# Reading a minibinder interface, side chain by side chain

The target, a ferritin-like domain-containing protein from Bacillales: MEFCFTEWRDYFRRNQSAVKELNCKYDQLSETERRVICSSVQQFQIGESSEGLFLIAAAKRFLKDCADKSYLEALILFIQDEQRHAGELEIFMNRHNIPKLEKHWVDQVFRRLRRFASLEQSITVLLTAEIIAAVYYDALKNVTGSVCLRSICGQILIDEEKHIEFQAEALHKFGRRRLKITNTCAVFSRFILLTGTLPVVWLYHRKVLKAGGKHFFVYLKEAYQEYVRAETLINT

The starting 84-residue binder: SDREIILIIFLIAAAIAVPLFAVMDDDDDDDDDDDDDDKEFFKEFFGDDYDDDDDDYDDDDGGSSAIAALALFLHLFFKFVYPE

Co-folded model of the target and the binder:
Amino acid sequence: MEFCFTEWRDYFRRNQSAVKELNCKYDQLSETERRVICSSVQQFQIGESSEGLFLIAAAKRFLKDCADKSYLEALILFIQDEQRHAGELEIFMNRHNIPKLEKHWVDQVFRRLRRFASLEQSITVLLTAEIIAAVYYDALKNVTGSVCLRSICGQILIDEEKHIEFQAEALHKFGRRRLKITNTCAVFSRFILLTGTLPVVWLYHRKVLKAGGKHFFVYLKEAYQEYVRAETLINT
Amino acid sequence: SDREIILIIFLIAAAIAVPLFAVMDDDDDDDDDDDDDDKEFFKEFFGDDYDDDDDDYDDDDGGSSAIAALALFLHLFFKFVYPE
Repeated sequence: MEFCFTEWRDYFRRNQSAVKELNCKYDQLSETERRVICSSVQQFQIGESSEGLFLIAAAKRFLKDCADKSYLEALILFIQDEQRHAGELEIFMNRHNIPKLEKHWVDQVFRRLRRFASLEQSITVLLTAEIIAAVYYDALKNVTGSVCLRSICGQILIDEEKHIEFQAEALHKFGRRRLKITNTCAVFSRFILLTGTLPVVWLYHRKVLKAGGKHFFVYLKEAYQEYVRAETLINT
Repeated sequence: SDREIILIIFLIAAAIAVPLFAVMDDDDDDDDDDDDDDKEFFKEFFGDDYDDDDDDYDDDDGGSSAIAALALFLHLFFKFVYPE
């Protein structure tokens, strides 16, 4: 089976070697800004830390008879990027006395069950999250006066663009294995999932999105622009 | 209220998406005999700081595809929402 990701593995390795050390020691954050971003940054920090075993388990099942493990290697490096993002946000949060959230008990109850999802299903949900995160971190970068947080957001935005491309390449390979009608269903599932998730994210994060210059229609427009770019990569 | 309307919209989207997710199922039979390797693998790459509460377990065939899809949708929800 052809599922080779050697170039992505090499990209992620080079990118990790180029990551600059974060320094938040003298960072400044106004109380007004802190009140706007606090709960939102808390949620995105724990969200960045929550990926791992279910993706690896799904990838190992999918590739168990495949000699080429470059996708699994690339996926591990991707997960390390997500963990670095969460760690850097935690450094920022600690500098400004913003406590970490604890994992929600409902999510912990269902965590084991998501290990049994297929690799493609897992990537689909992840892609949806990455698309929305790209819009959010752009807004957060625009609103923040913190030099530390602006630097974190800048690197996250670079990484998210590549993460979207990486996941789209994987979904492209799944689409090559299926009938056109089945691929149409996959397209609809991704569209419906994004459309249902966007209002939820708006409700809980609109203070940051609006402060970053993204009123509701700009937020929708930018999310669907990323979605269309991802779908183009998936379907061509 | 706005919260209730938005939750209903998400639940409707999930209910529509579950049957469509069925086209994404892998056809391969799965053996779940790698759990010890998973722990050593995670420790080697992520170190002792990796916080994964999953125990070793021998799950042969998982739950239905629909239940797994629901777990993924809840994962997506909890990435962005911390409900009380």

The site is largely helical, with hydrophobic target residues such as F54, F110, V125 and V200 alongside charged ones such as R114 and R115. All structures and binding changes here are computed predictions, not observations. Each variant is compared with its parent, the best design so far.

## 1. I67A

Q: In the binder's third helix, I67 rests against target L113. Would alanine make this a poorer binder?

A: Yes, a poorer one is predicted. The variant cannot be placed reliably on the target, so lost hydrophobic bulk is only a tentative explanation.

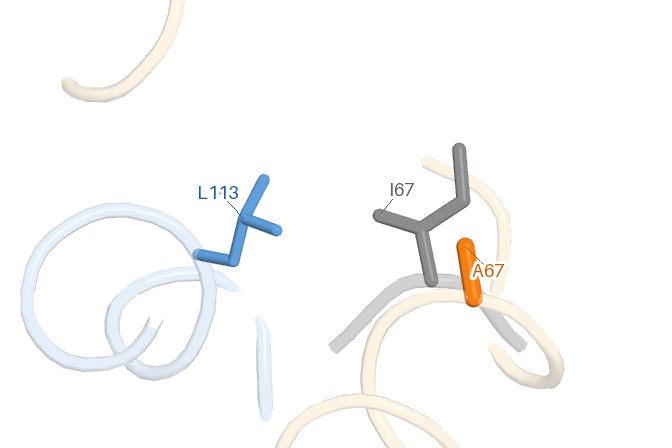
I67A near target L113, with old side chains gray, new ones orange and target residues blue. Here and below, any dashes link polar atoms that lie close in one sampled model; the text goes by what most predictions agree on, which may be fewer bonds.

## 2. Y57G

Q: Binder loop residue Y57 lies against target R115 and hydrogen-bonds to it. What happens to binding with glycine?

A: Predicted binding stays level, and the parent remains. G57 has no lasting contact, suggesting that the tyrosine's interactions are dispensable.

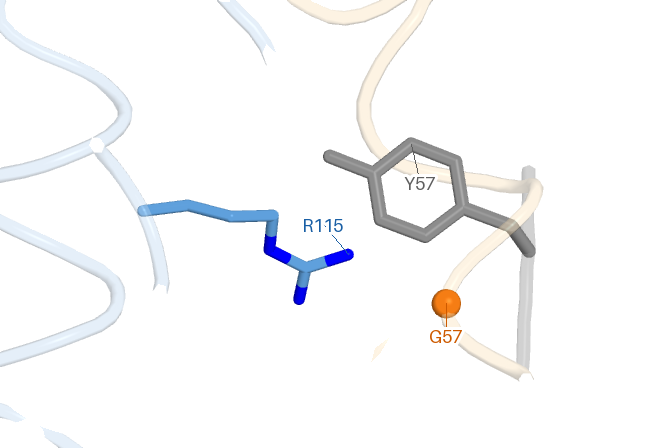
Y57G beside target R115.

## 3. D2E/D38F/S65R

Q: Binder D2 is unengaged, D38 forms salt bridges with target K60 and R115, and S65 grazes target Q121. Do these replacements increase binding, decrease it or leave it unchanged?

A: Predicted binding decreases. The placement is too uncertain to interpret, and no single replacement can be blamed.

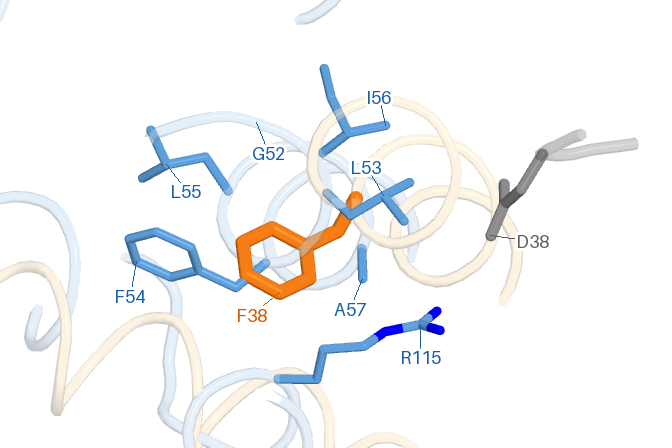
D38F near target L53, I56 and R115, with the variant laid onto the parent's pose.

## 4. I16L/M24H/H75D

Q: Binder I16 touches target I192, M24 meets target E120, Q121, T124 and A186, and H75 sits against target S50, F54 and R114. Does this variant bind better or worse?

A: Worse; modelled binding drops. L16 keeps its contact, while H24 trades methionine's partners for target R178. D75 pairs with target R114 but leaves F54 and approaches the like-charged D107. Either disruption could contribute.

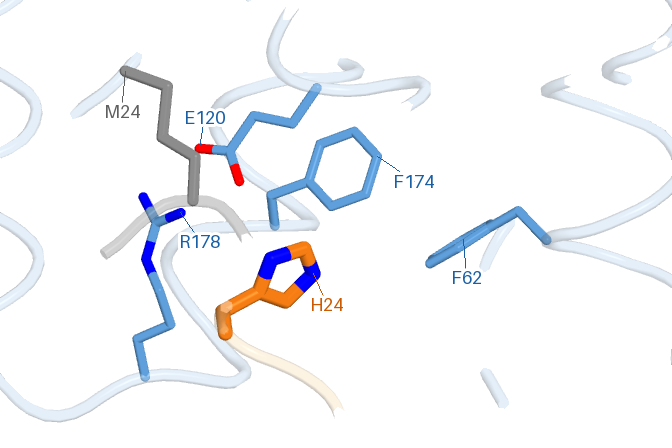
M24H near target E120 and R178, with the old binder laid onto the new pose.

## 5. I16L/A71G/H75W

Q: Binder I16 touches target I192, A71 meets target L113 and R114, and H75 hydrogen-bonds to R114. Is this variant worse than the parent?

A: No, it is predicted to be better, and becomes the parent. L16 still meets I192, and G71 makes only glancing contact. W75 hydrogen-bonds to target S50 and spreads across E51, F54, F110, R114, V125 and L126. Its broad ring plausibly fills this pocket, perhaps with room from glycine, though no replacement is isolated.

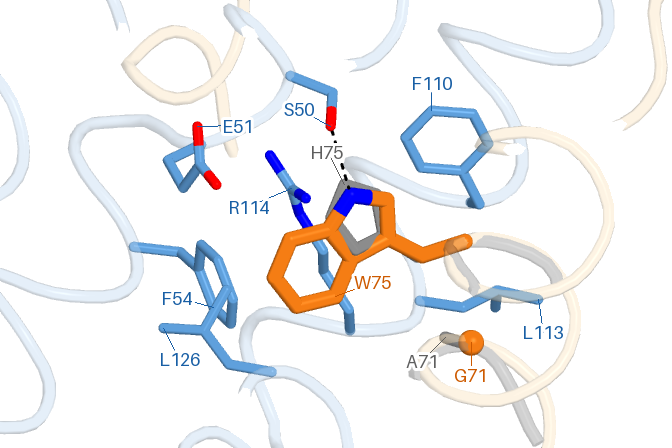
H75W and A71G among target S50, F54, F110, L113 and R114.

## 6. F80Y

Q: Binder F80 nestles among target F44, A129, I132, T197 and V201. Would tyrosine make a poorer binder?

A: Yes, the prediction is poorer. Y80 keeps most of these neighbours but loses A129. The added hydroxyl probably fits badly in this largely nonpolar pocket.

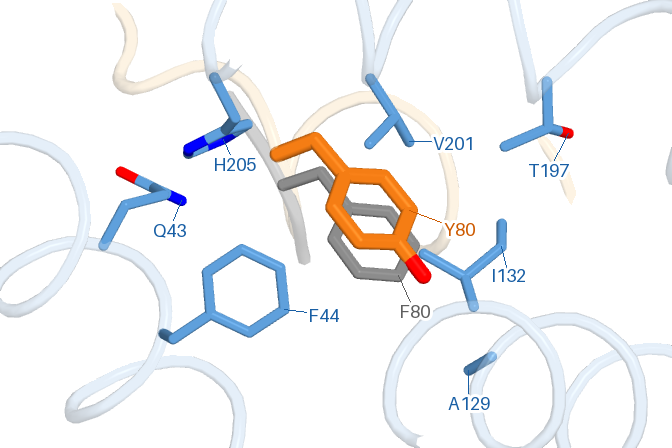
F80Y among target F44, A129, I132 and V201.

## 7. D2E

Q: D2, at the start of the binder's first helix, has no stable partner. What happens with glutamate alone?

A: Predicted binding improves, and D2E is carried forward. E2 forms a salt bridge with target R206, probably because an extra methylene brings the charge within reach.

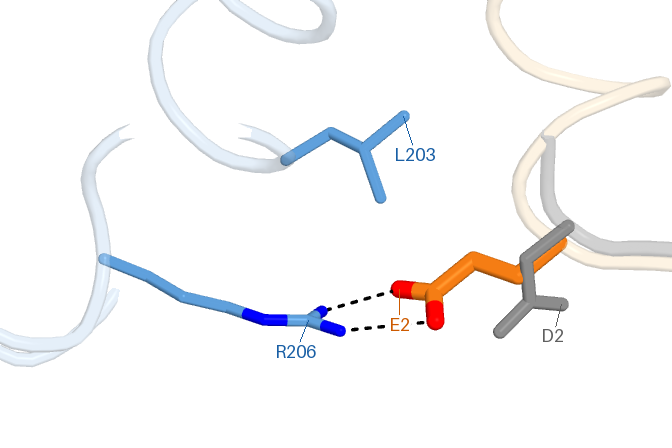
D2E near target L203 and R206.

## 8. F78S

Q: Binder F78 leans on target V106 and F110, and its backbone hydrogen-bonds to target Q43. How would you classify the effect of serine?

A: A large predicted decrease. The backbone bond and some F110 contact survive, but V106 is lost, and binder W75 loosens against target S50. A small polar group apparently cannot replace the ring's hydrophobic surface.

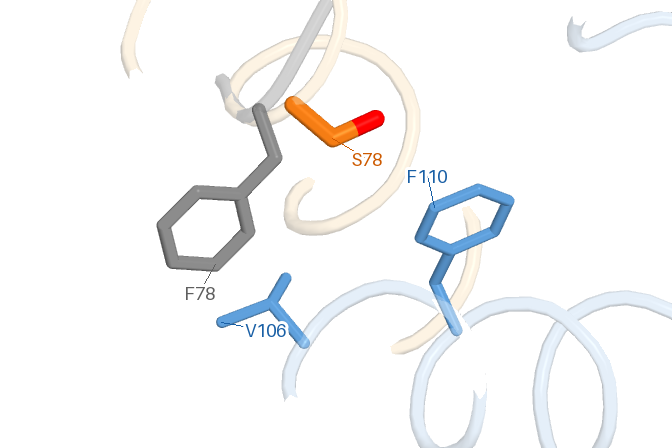
F78S beside target V106 and F110.

## 9. A17V/F45R/D58Y

Q: Binder A17 brushes target I192, F45 touches target I76 and bonds through its backbone to Q80, and loop residue D58 is unengaged. Is this variant better or worse?

A: Better, in the prediction, so all three are kept. V17 reaches target S189, I192 and L193, while Y58 lies against target R115 and F116. R45 retains I76 without the Q80 bond. Added packing at 17 and 58 may explain the gain, but credit cannot be divided.

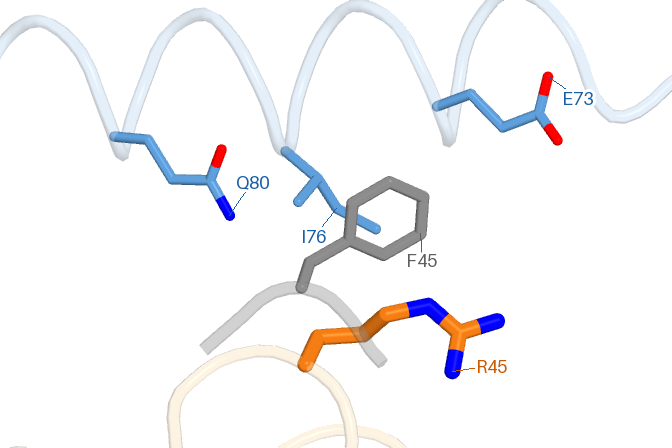
F45R near target E73, I76 and Q80.

## 10. D54E

Q: Binder loop residue D54 pairs with target R111 and R114 and hydrogen-bonds to the backbone of target L53. Is glutamate worse?

A: No, it is computed to be equivalent, and D54 stays. E54 loses those bonds, but binder D52 picks up R111. Neighbouring acids in this loop may cover for one another.

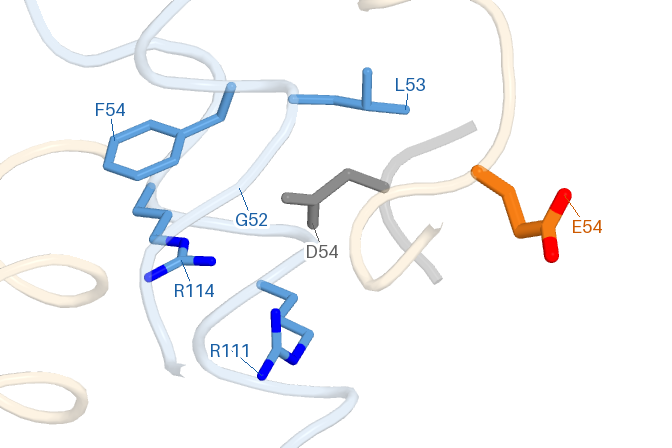
D54E near target L53, R111 and R114.

## 11. D38F

Q: In the binder's second helix, D38 now pairs only with target K60. Would phenylalanine alone make a poorer binder?

A: No, predicted binding is about as good, and D38 stays. F38 lies against target I56 and K60, perhaps trading charge pairing for comparable packing. With D2E also tolerated, S65R becomes the suspect in variant 3, although the parents differ.

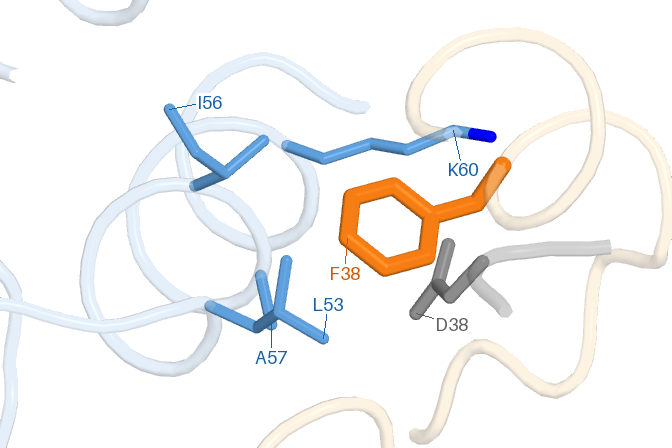
D38F near target I56 and K60.

## 12. F41W/S64A/A68G

Q: Binder F41 touches target L72 and I76, S64 is unengaged, and A68 meets target F116 and A117. What happens to binding?

A: It is expected to stay level, so the parent stands. W41 keeps only I76, A64 gains F116, and G68 merely skims the target. Gains and losses may cancel.

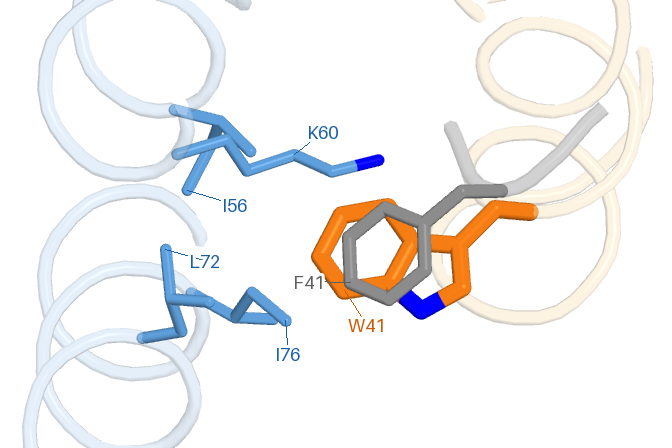
F41W near target L72 and I76.

## 13. E2W/R45G/V81Q

Q: Binder E2 pairs with target R206, R45 touches target I76, and V81 meets target Y204. Is binding increased, decreased or unchanged?

A: Sharply decreased, by prediction. W2 loses the salt bridge, G45 exchanges I76 for a backbone bond to target Q80, and Q81 still meets Y204. Losing R206 plausibly matters, given variant 7, but glycine may also loosen the second helix.

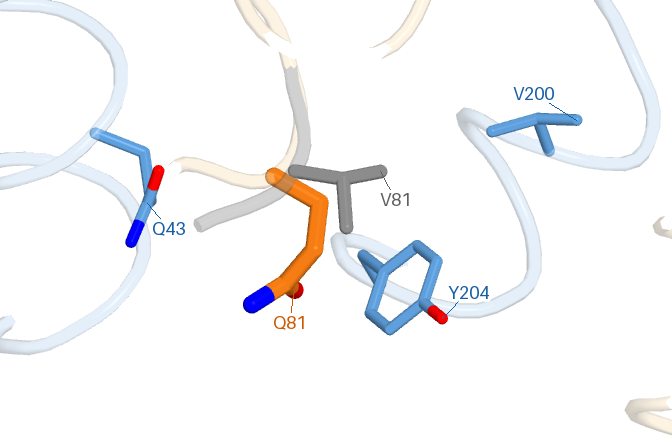
V81Q near target Q43, V200 and Y204.

## 14. D27E

Q: Binder loop residue D27 has no regular partner. Does glutamate bind better or worse?

A: Neither; modelled binding is about the same, and D27 stays. E27 reaches target R178, L179 and T182, hydrogen-bonding to the L179 backbone. Binder F78 and K79 lose their backbone bonds to target Q43, which may offset this.

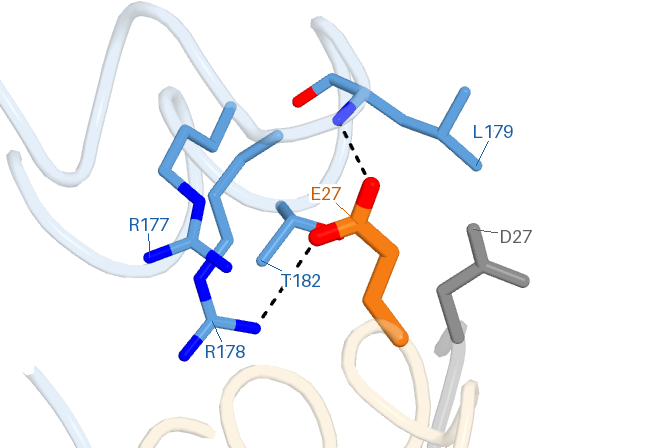
D27E near target R178, L179 and T182, with the old binder laid onto the new pose.

## 15. A13G/D33Q/W75R

Q: Binder A13 touches target I192, D33 is unengaged, and W75 occupies the pocket by target F54 and F110. Is this variant worse than the parent?

A: Yes, it is predicted to be far worse, with no dependable placement. Arginine would bring positive charge near target R114 while removing the aromatic ring, and glycine could weaken the first helix. Both explanations remain conjecture.

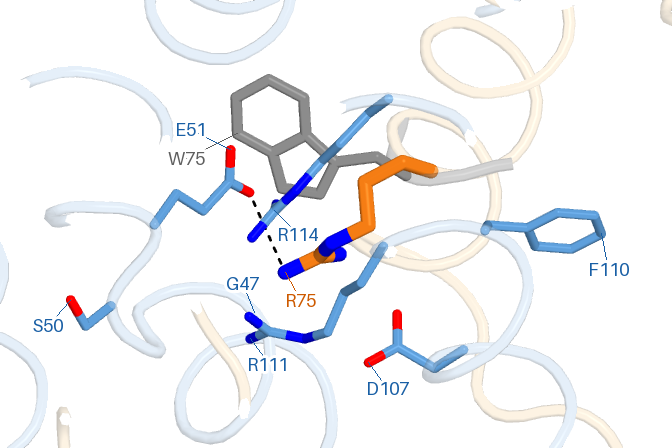
W75R among target S50, E51, F110 and R114.

## What this target wants

The best design is variant 9, which carries D2E/I16L/A17V/F45R/D58Y/A71G/H75W and is predicted to bind far better than the start: SEREIILIIFLIAAALVVPLFAVMDDDDDDDDDDDDDDKEFFKERFGDDYDDDDDDYYDDDGGSSAIAALGLFLWLFFKFVYPE

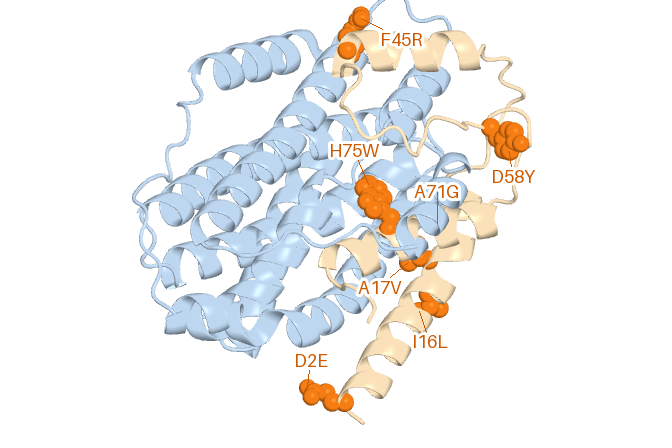
The final complex, with the target pale blue, the binder pale orange and the replaced side chains as orange spheres.

The predictions favor a hydrophobic third helix on the binder: W75 against target F54 and F110, F78 over target V106, and F80 in the pocket by target F44. Binder L72 and L76 add packing, and K79 pairs with target E51, though these three are untested.

They also favor glutamate at binder position 2 for target R206, and keeping I67. V17 and Y58 add packing, but their support, like that for W75, comes from combined replacements. Binder positions 27, 38, 54 and 57 tolerate the changes tried.

The predictions argue against serine at binder position 78, a hydroxyl on the ring at 80 and, less certainly, charge at 75 or arginine at 65.